User: The target is Immunity protein 22 from Flavobacteriaceae.

Target sequence: MRTEKSHFWIGKFENESLYYNFIAEDDSRYELEDYDAIPVSKFAKSQGEIWIDHDFMESRFEKPTKDIKNQFNKYSYSNHWESELENRCSKLSESEFNTLIFISEDQIKNPKSIKETGITLEYLGVIEYEI

Starting minibinder: MQTFSIEELEELAKRLAKEAGISLDAKSKVGSLALIIALMLQRLVHRLNRQGDFDIDDIKLVDVHLKGHDAIAQFSYEGKNHMVMIFSKEPFLN

The predicted pose of the binder on its target:
């Protein structure tokens, strides 16, 4: 049996433009000679990382809903982690979310929740799931 | 570890889109839809290589969306969903 471990965040972005500006890779780093000192994205910066491999990250900006399991059921291996995700989300005071982010555990050393103007991301911990 | 050229992945993208009944006529500022799917296949291949051996011929394309600043593909492999995305600072469509 093979498993994967990923960090999970659930949250709300005020609008789609704010989400993309936060998640997208920052190509401006390649315009500067000091590109290996500039975080690859605002998300990476928020987690204390210069570089994360987006090949191992999944996220979407979606319509808010209270039905967490059906909202995120198209993600890779979601049937193996969605019950645990729902359980961890049930402990939060907020009940509606428009964004899920998860990424392989090895990409981020010190994951953290984020609260900024128009952005709330709750770090839910590591979920290990069958692949 | 398996590696594929972008040209090989673009050919695969065309075949998978045909099998899925997905039109490749849409164009974006970034490039052809076939090339965009090929870039997403490159990411899927990278993931699958990390998980172990895989058969490239068993990958199926289920759906693809260009939506503002993201391209999202749904693939199937061994009966399981695989979602892959590419984000862009520039919108894919005008």

Reply: All structures and effects on binding here are computed predictions, presumably reasonable guesses but not measurements.

User: In the model, does the binder change K67L tighten or loosen the complex?

Reply: Neither; predicted binding is about the same, so the starting design remains the baseline. Lys67, on the binder's first strand, only grazes target Glu16, Tyr20 and Phe61. Leucine is similarly peripheral, brushing target Tyr20 and Arg60. A new salt bridge between binder Lys89 and target Asp26 brings no evident benefit.

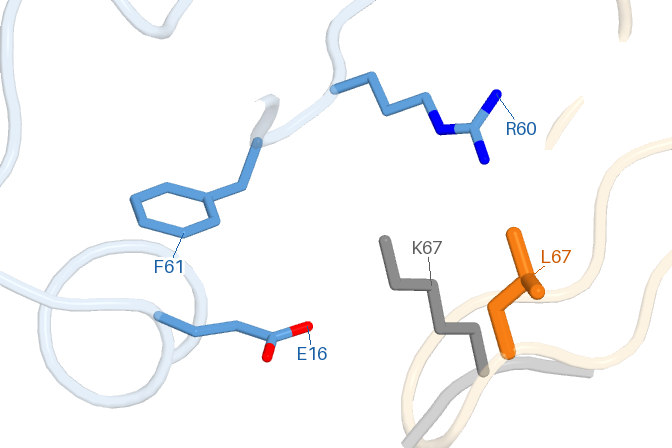
K67L, with the old side chain in gray, the new one in orange, and target Glu16, Arg60 and Phe61 in blue. These views use one predicted model apiece and draw its polar contacts as dashes; the text goes by what most predictions agree on, which may be fewer bonds.

User: Suppose H46L is introduced. What happens to binding?

Reply: Predicted binding decreases sharply. His46, on the binder's second helix, hydrogen-bonds to target Asp55 and rests against both it and Phe56. With leucine, the binder cannot be placed reliably. Losing that hydrogen bond, which a hydrocarbon side chain cannot make, is a likely cause.

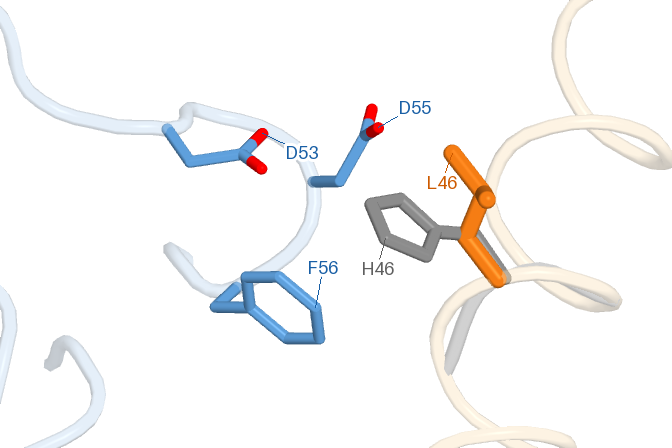
H46L beside target Asp53, Asp55 and Phe56.

User: If the M83R candidate were made, would it lose grip on the target?

Reply: Yes, its grip is expected to loosen. Met83, on the binder's third strand, nestles among target Glu58, Arg60 and Tyr75, while its backbone hydrogen-bonds to target Ser76. The candidate has no dependable bound structure, but a positive charge so near target Arg60 is plausibly unwelcome.

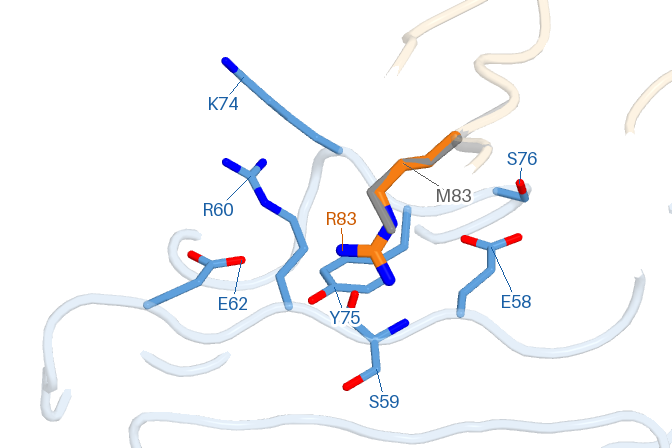
M83R overlaid on the baseline pose, with target Glu58, Arg60, Tyr75 and Ser76.

User: Does R47N undermine what the baseline already does well?

Reply: Yes, it severely undermines predicted binding. Arg47, on the binder's second helix, forms a salt bridge with target Glu58, hydrogen-bonds to the backbone of target Asp55 and lies against target Phe56. How the candidate docks is uncertain; asparagine is uncharged and probably too short to replace those contacts.

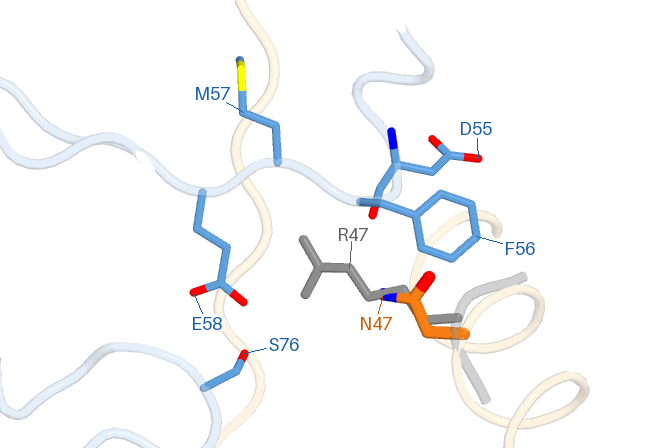
R47N overlaid on the baseline pose, with target Asp55, Phe56 and Glu58.

User: For binding, is K80R an upgrade or a downgrade?

Reply: Neither; it is a sideways move in the model, and Lys80 stays. At this spot on the binder's third strand, lysine and arginine both lean on target Tyr77, so either long, positive side chain seems to serve.

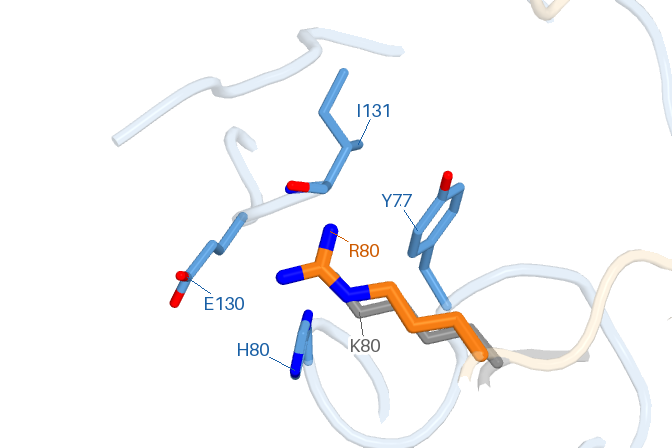
K80R beside target Tyr77, Glu130 and Ile131.

User: Tell me if K67I compromises binding.

Reply: No, predicted binding is intact but no better, so the baseline stands. Isoleucine trades the binder lysine's glancing contacts for a faint one with target Arg60. Like leucine, it apparently finds little surface here to bury itself against.

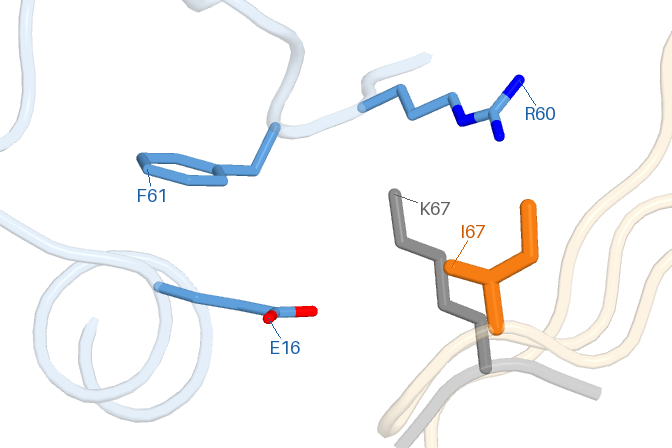
K67I beside target Glu16, Arg60 and Phe61.

User: Does H69R tighten or loosen the modelled complex?

Reply: It tightens the modelled complex, and this candidate becomes the baseline. His69 sits in a binder loop against target Tyr20, and arginine keeps that contact. Next door, binder Asp70 now lies close to target Glu16, a pairing of like charges. These contacts do not explain the gain.

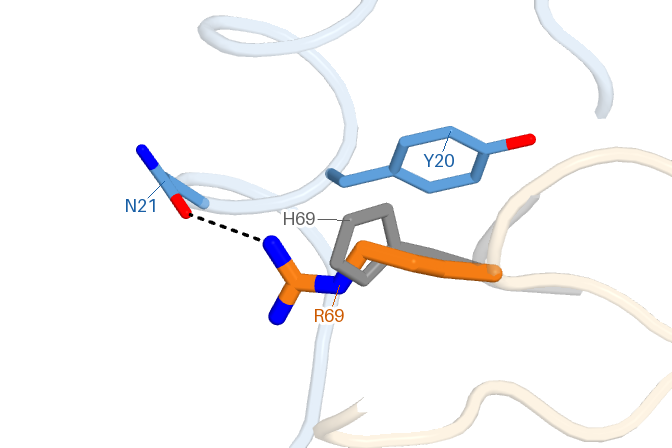
H69R beside target Tyr20 and Asn21.

User: What happens to binding if M85G is added?

Reply: Binding is predicted to fall steeply. In the baseline, Met85 on the binder's third strand presses against target Ser59. With glycine, no convincing bound arrangement emerges. Removing the side chain probably leaves a gap, and glycine's flexibility may also unsettle the strand.

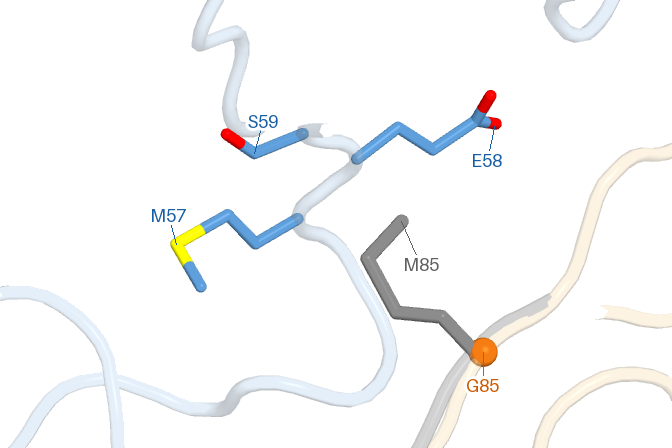
M85G overlaid on the baseline pose, with target Met57, Glu58 and Ser59.

User: Would an H65E candidate lose grip on the target?

Reply: No, its predicted grip tightens, and H65E joins H69R in the baseline. His65, on the binder's first strand, hardly reaches target Arg60, whereas glutamate forms a salt bridge with it. That charge pairing is the likely source of the gain. Binder Arg43 also picks up contact with target His54.

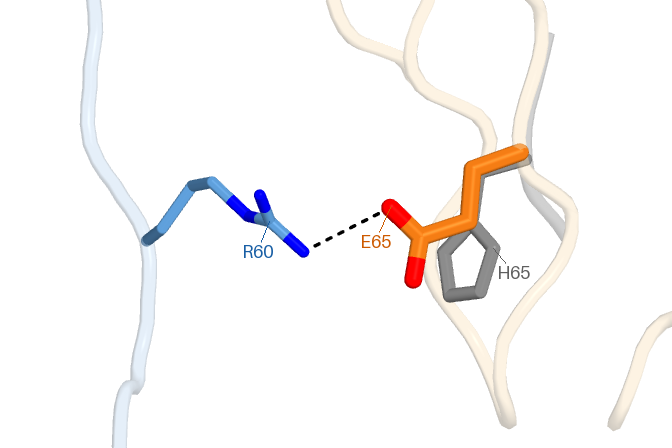
H65E beside target Arg60.

User: Does E65W undermine what this baseline does well?

Reply: Yes, computed binding is far weaker. Tryptophan gives up the salt bridge and merely skims target Arg60. Binder Arg43 also loses its contact with target His54, and binder Asn81 its hydrogen bond to the backbone of target Lys74. Both ring side chains trail glutamate here, suggesting that negative charge matters more than bulk.

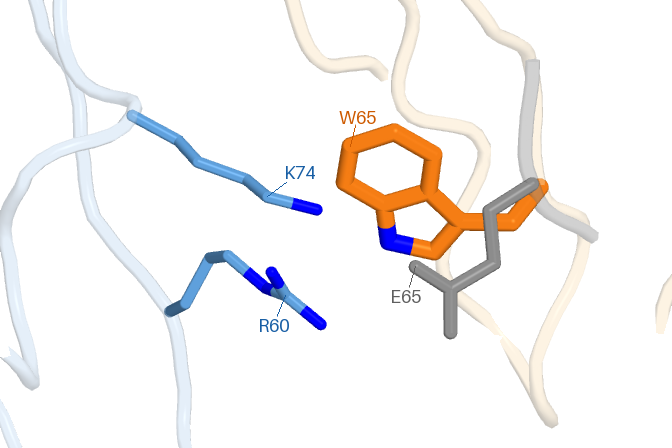
E65W beside target Arg60 and Lys74.

User: On the current baseline, is M83R an upgrade or a downgrade?

Reply: A large predicted downgrade. Binder Met83 now fits against target Glu58, Arg60, Lys74 and Tyr75. Arginine retains only the Tyr75 contact and the backbone hydrogen bond to target Ser76, and brings its charge close to target Arg60. Binder Arg47 also stops packing against target Glu58. Repulsion and poorer fit probably both contribute.

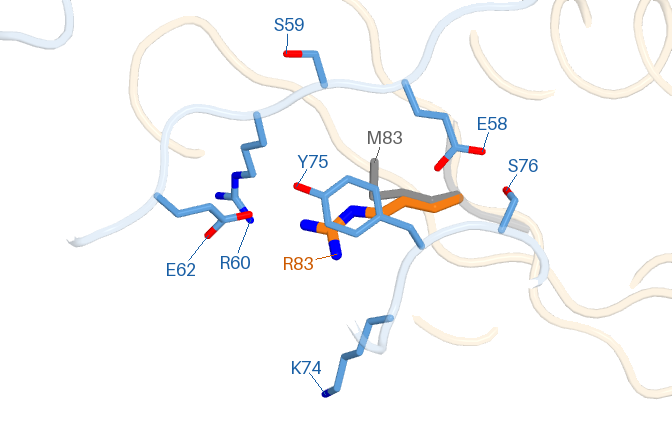
M83R beside target Glu58, Arg60, Lys74 and Tyr75.

User: Tell me if I72K compromises binding.

Reply: Yes, predicted binding is badly compromised. Ile72, on the binder's second strand, rests against target Arg60. Lysine still touches that residue but sets one positive charge beside another, a likely penalty. Binder Arg47 also loses its packing against target Asp55, and binder Asn81 its bond to the backbone of target Lys74.

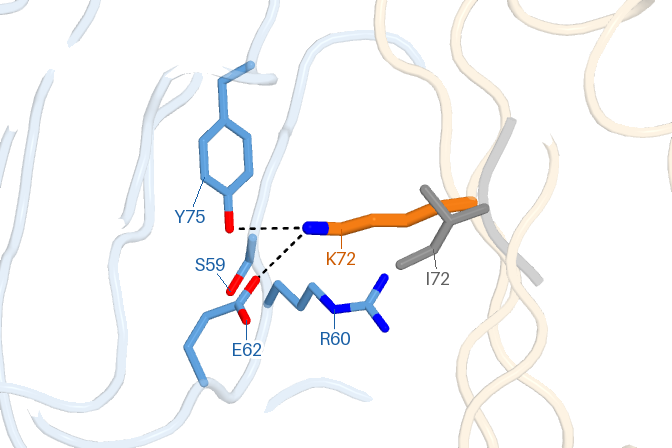
I72K beside target Ser59, Arg60, Glu62 and Tyr75.

User: In the model, does H82F tighten or loosen the complex?

Reply: It loosens the modelled complex greatly. His82, on the binder's third strand, lies against target Tyr77, and the candidate cannot be docked with confidence. Phenylalanine could in principle pack there too, so that contact leaves the loss unexplained. Histidine's smaller size or polarity may matter.

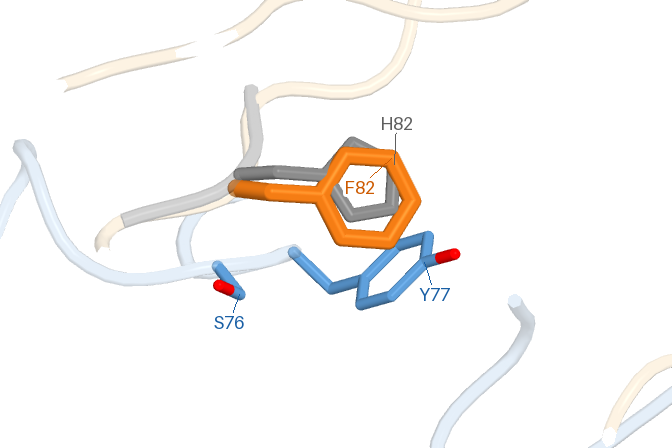
H82F overlaid on the baseline pose, with target Ser76 and Tyr77.

User: Suppose Q74D goes in. What happens to binding?

Reply: Predicted binding decreases. Gln74, on the binder's second strand, makes only marginal contact with target Lys74, and so does aspartate. No salt bridge forms despite the opposite charges, and the contacts offer no clear reason for the decline.

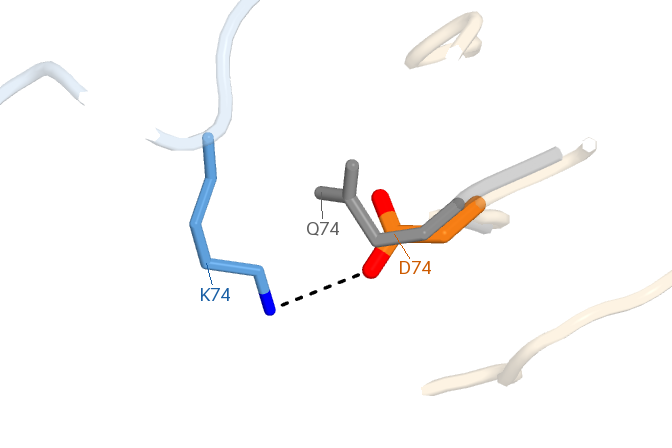
Q74D beside target Lys74.

User: If the R43Y candidate were made, would it lose grip?

Reply: Yes, its grip is expected to be much looser. Arg43, on the binder's second helix, touches target His54 and forms a salt bridge with target Asp55. The candidate's placement is unreliable, but neutral tyrosine cannot supply the charge that this acidic patch appears to favor.

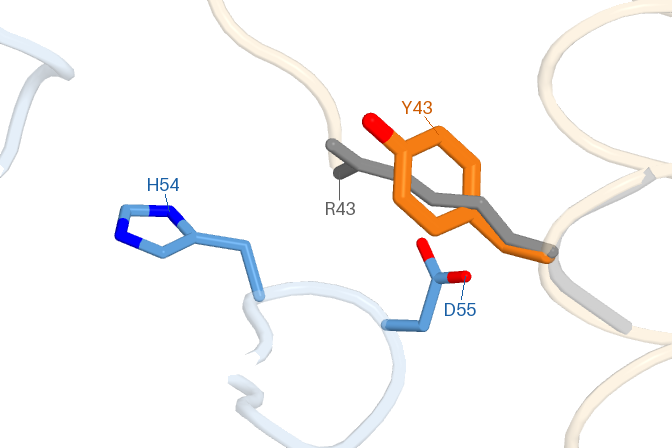
R43Y overlaid on the baseline pose, with target His54 and Asp55.

User: Does N81D undermine the baseline's hold on the target?

Reply: Yes, it weakens the predicted hold. Asn81, on the binder's third strand, hydrogen-bonds to the backbone of target Lys74 and Tyr75. Aspartate keeps only the main-chain bond to target Tyr77. Asparagine's amide can donate hydrogen bonds to backbone carbonyls while a carboxylate cannot, which probably accounts for the difference.

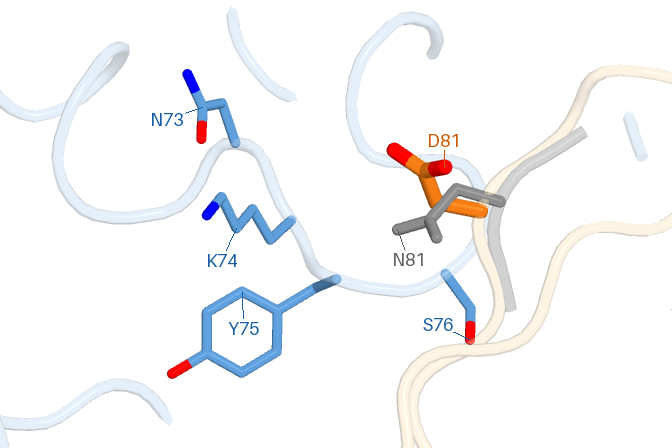
N81D beside target Asn73, Lys74, Tyr75 and Ser76.

User: Is M85D an upgrade or a downgrade for binding?

Reply: A major downgrade in the model. Binder Met85 lies against target Glu58 and Ser59, and with aspartate the docking becomes uncertain. Repulsion from target Glu58 may contribute, but glycine also fares poorly, so losing methionine's packing is the likelier common cause.

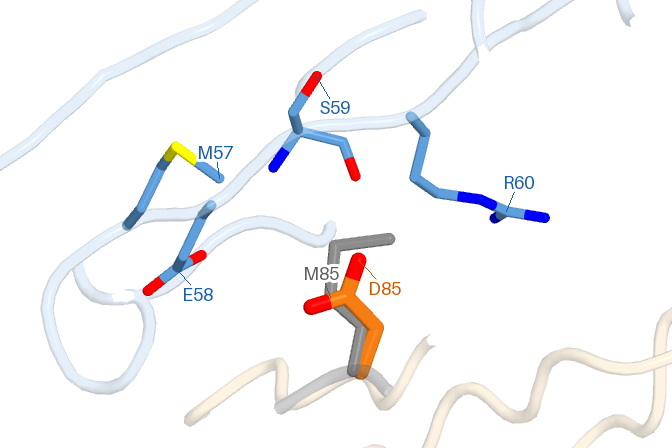
M85D overlaid on the baseline pose, with target Met57, Glu58, Ser59 and Arg60.

User: Tell me if M83L compromises binding.

Reply: Yes, computed binding suffers heavily. Leucine keeps the contact with target Tyr75 and the backbone bond to target Ser76, but loses methionine's packing against target Glu58, Arg60 and Lys74. Binder Asn81 also loses its bond to that lysine's backbone. Taken with arginine, this suggests the site needs a side chain that is both uncharged and long and flexible.

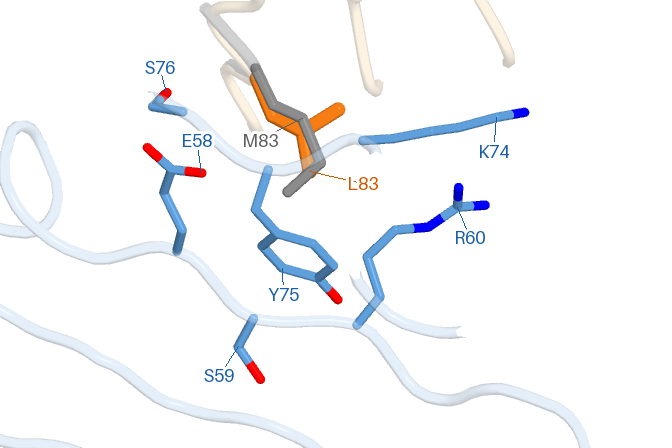
M83L beside target Glu58, Arg60, Lys74 and Tyr75.

User: Does D70Q tighten or loosen the modelled complex?

Reply: It tightens the modelled complex greatly and is carried into the baseline. Asp70, on the binder's second strand, hydrogen-bonds to target Tyr20 but sits near the like charge of target Glu16. Glutamine removes that conflict, still rests on Tyr20, and hydrogen-bonds instead to the backbone of target Ser59.

Binder Lys67 gains hydrogen bonds from its own backbone to target Tyr20 and from its side chain to the backbone of target Phe61. Binder Phe87 reaches target Ala24, while binder Lys89 loses its packing and salt bridge with target Asp27. Charge relief and the new contacts plausibly outweigh the losses.

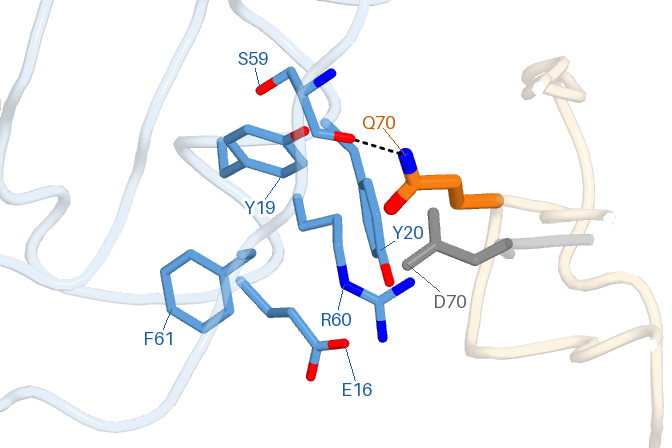
D70Q beside target Glu16, Tyr20, Ser59 and Phe61.

User: Which candidate is best overall?

Reply: The one carrying H65E/H69R/D70Q, which is predicted to bind far better than the starting design.

Its sequence: MQTFSIEELEELAKRLAKEAGISLDAKSKVGSLALIIALMLQRLVHRLNRQGDFDIDDIKLVDVELKGRQAIAQFSYEGKNHMVMIFSKEPFLN

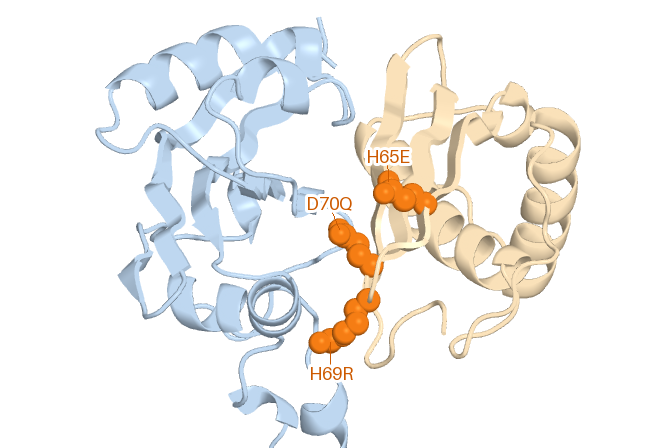
The whole final complex, with the target in pale blue, the binder in pale orange and the H65E/H69R/D70Q side chains as orange spheres.

User: What does this target want from a binder?

Reply: The predictions favor positive and hydrogen-bonding side chains on the binder's second helix, where Arg43, His46 and Arg47 meet the target patch of Asp55, Phe56 and Glu58. Binder Arg50 adds salt bridges to target Glu4 and Asp106, though no candidate tests it.

Around target Arg60, they favor an acid at binder position 65 and uncharged packing from binder Ile72 and Met83. The binder's third strand does best with methionine at 83 and 85, histidine at 82 and a hydrogen-bond donor at 81. Near target Tyr20, they favor arginine at binder position 69 and a neutral amide at 70, alongside the untested packing of binder Phe87. Binder positions 67 and 80 tolerate the changes tried.

The predictions argue against positive charge beside target Arg60, acids at binder positions 70, 74, 81 and 85, and replacing the helix's polar contacts with shorter or more hydrophobic groups. They also warn against assuming that similar side chains are interchangeable on the binder's third strand, where even H82F and M83L carry a large predicted cost.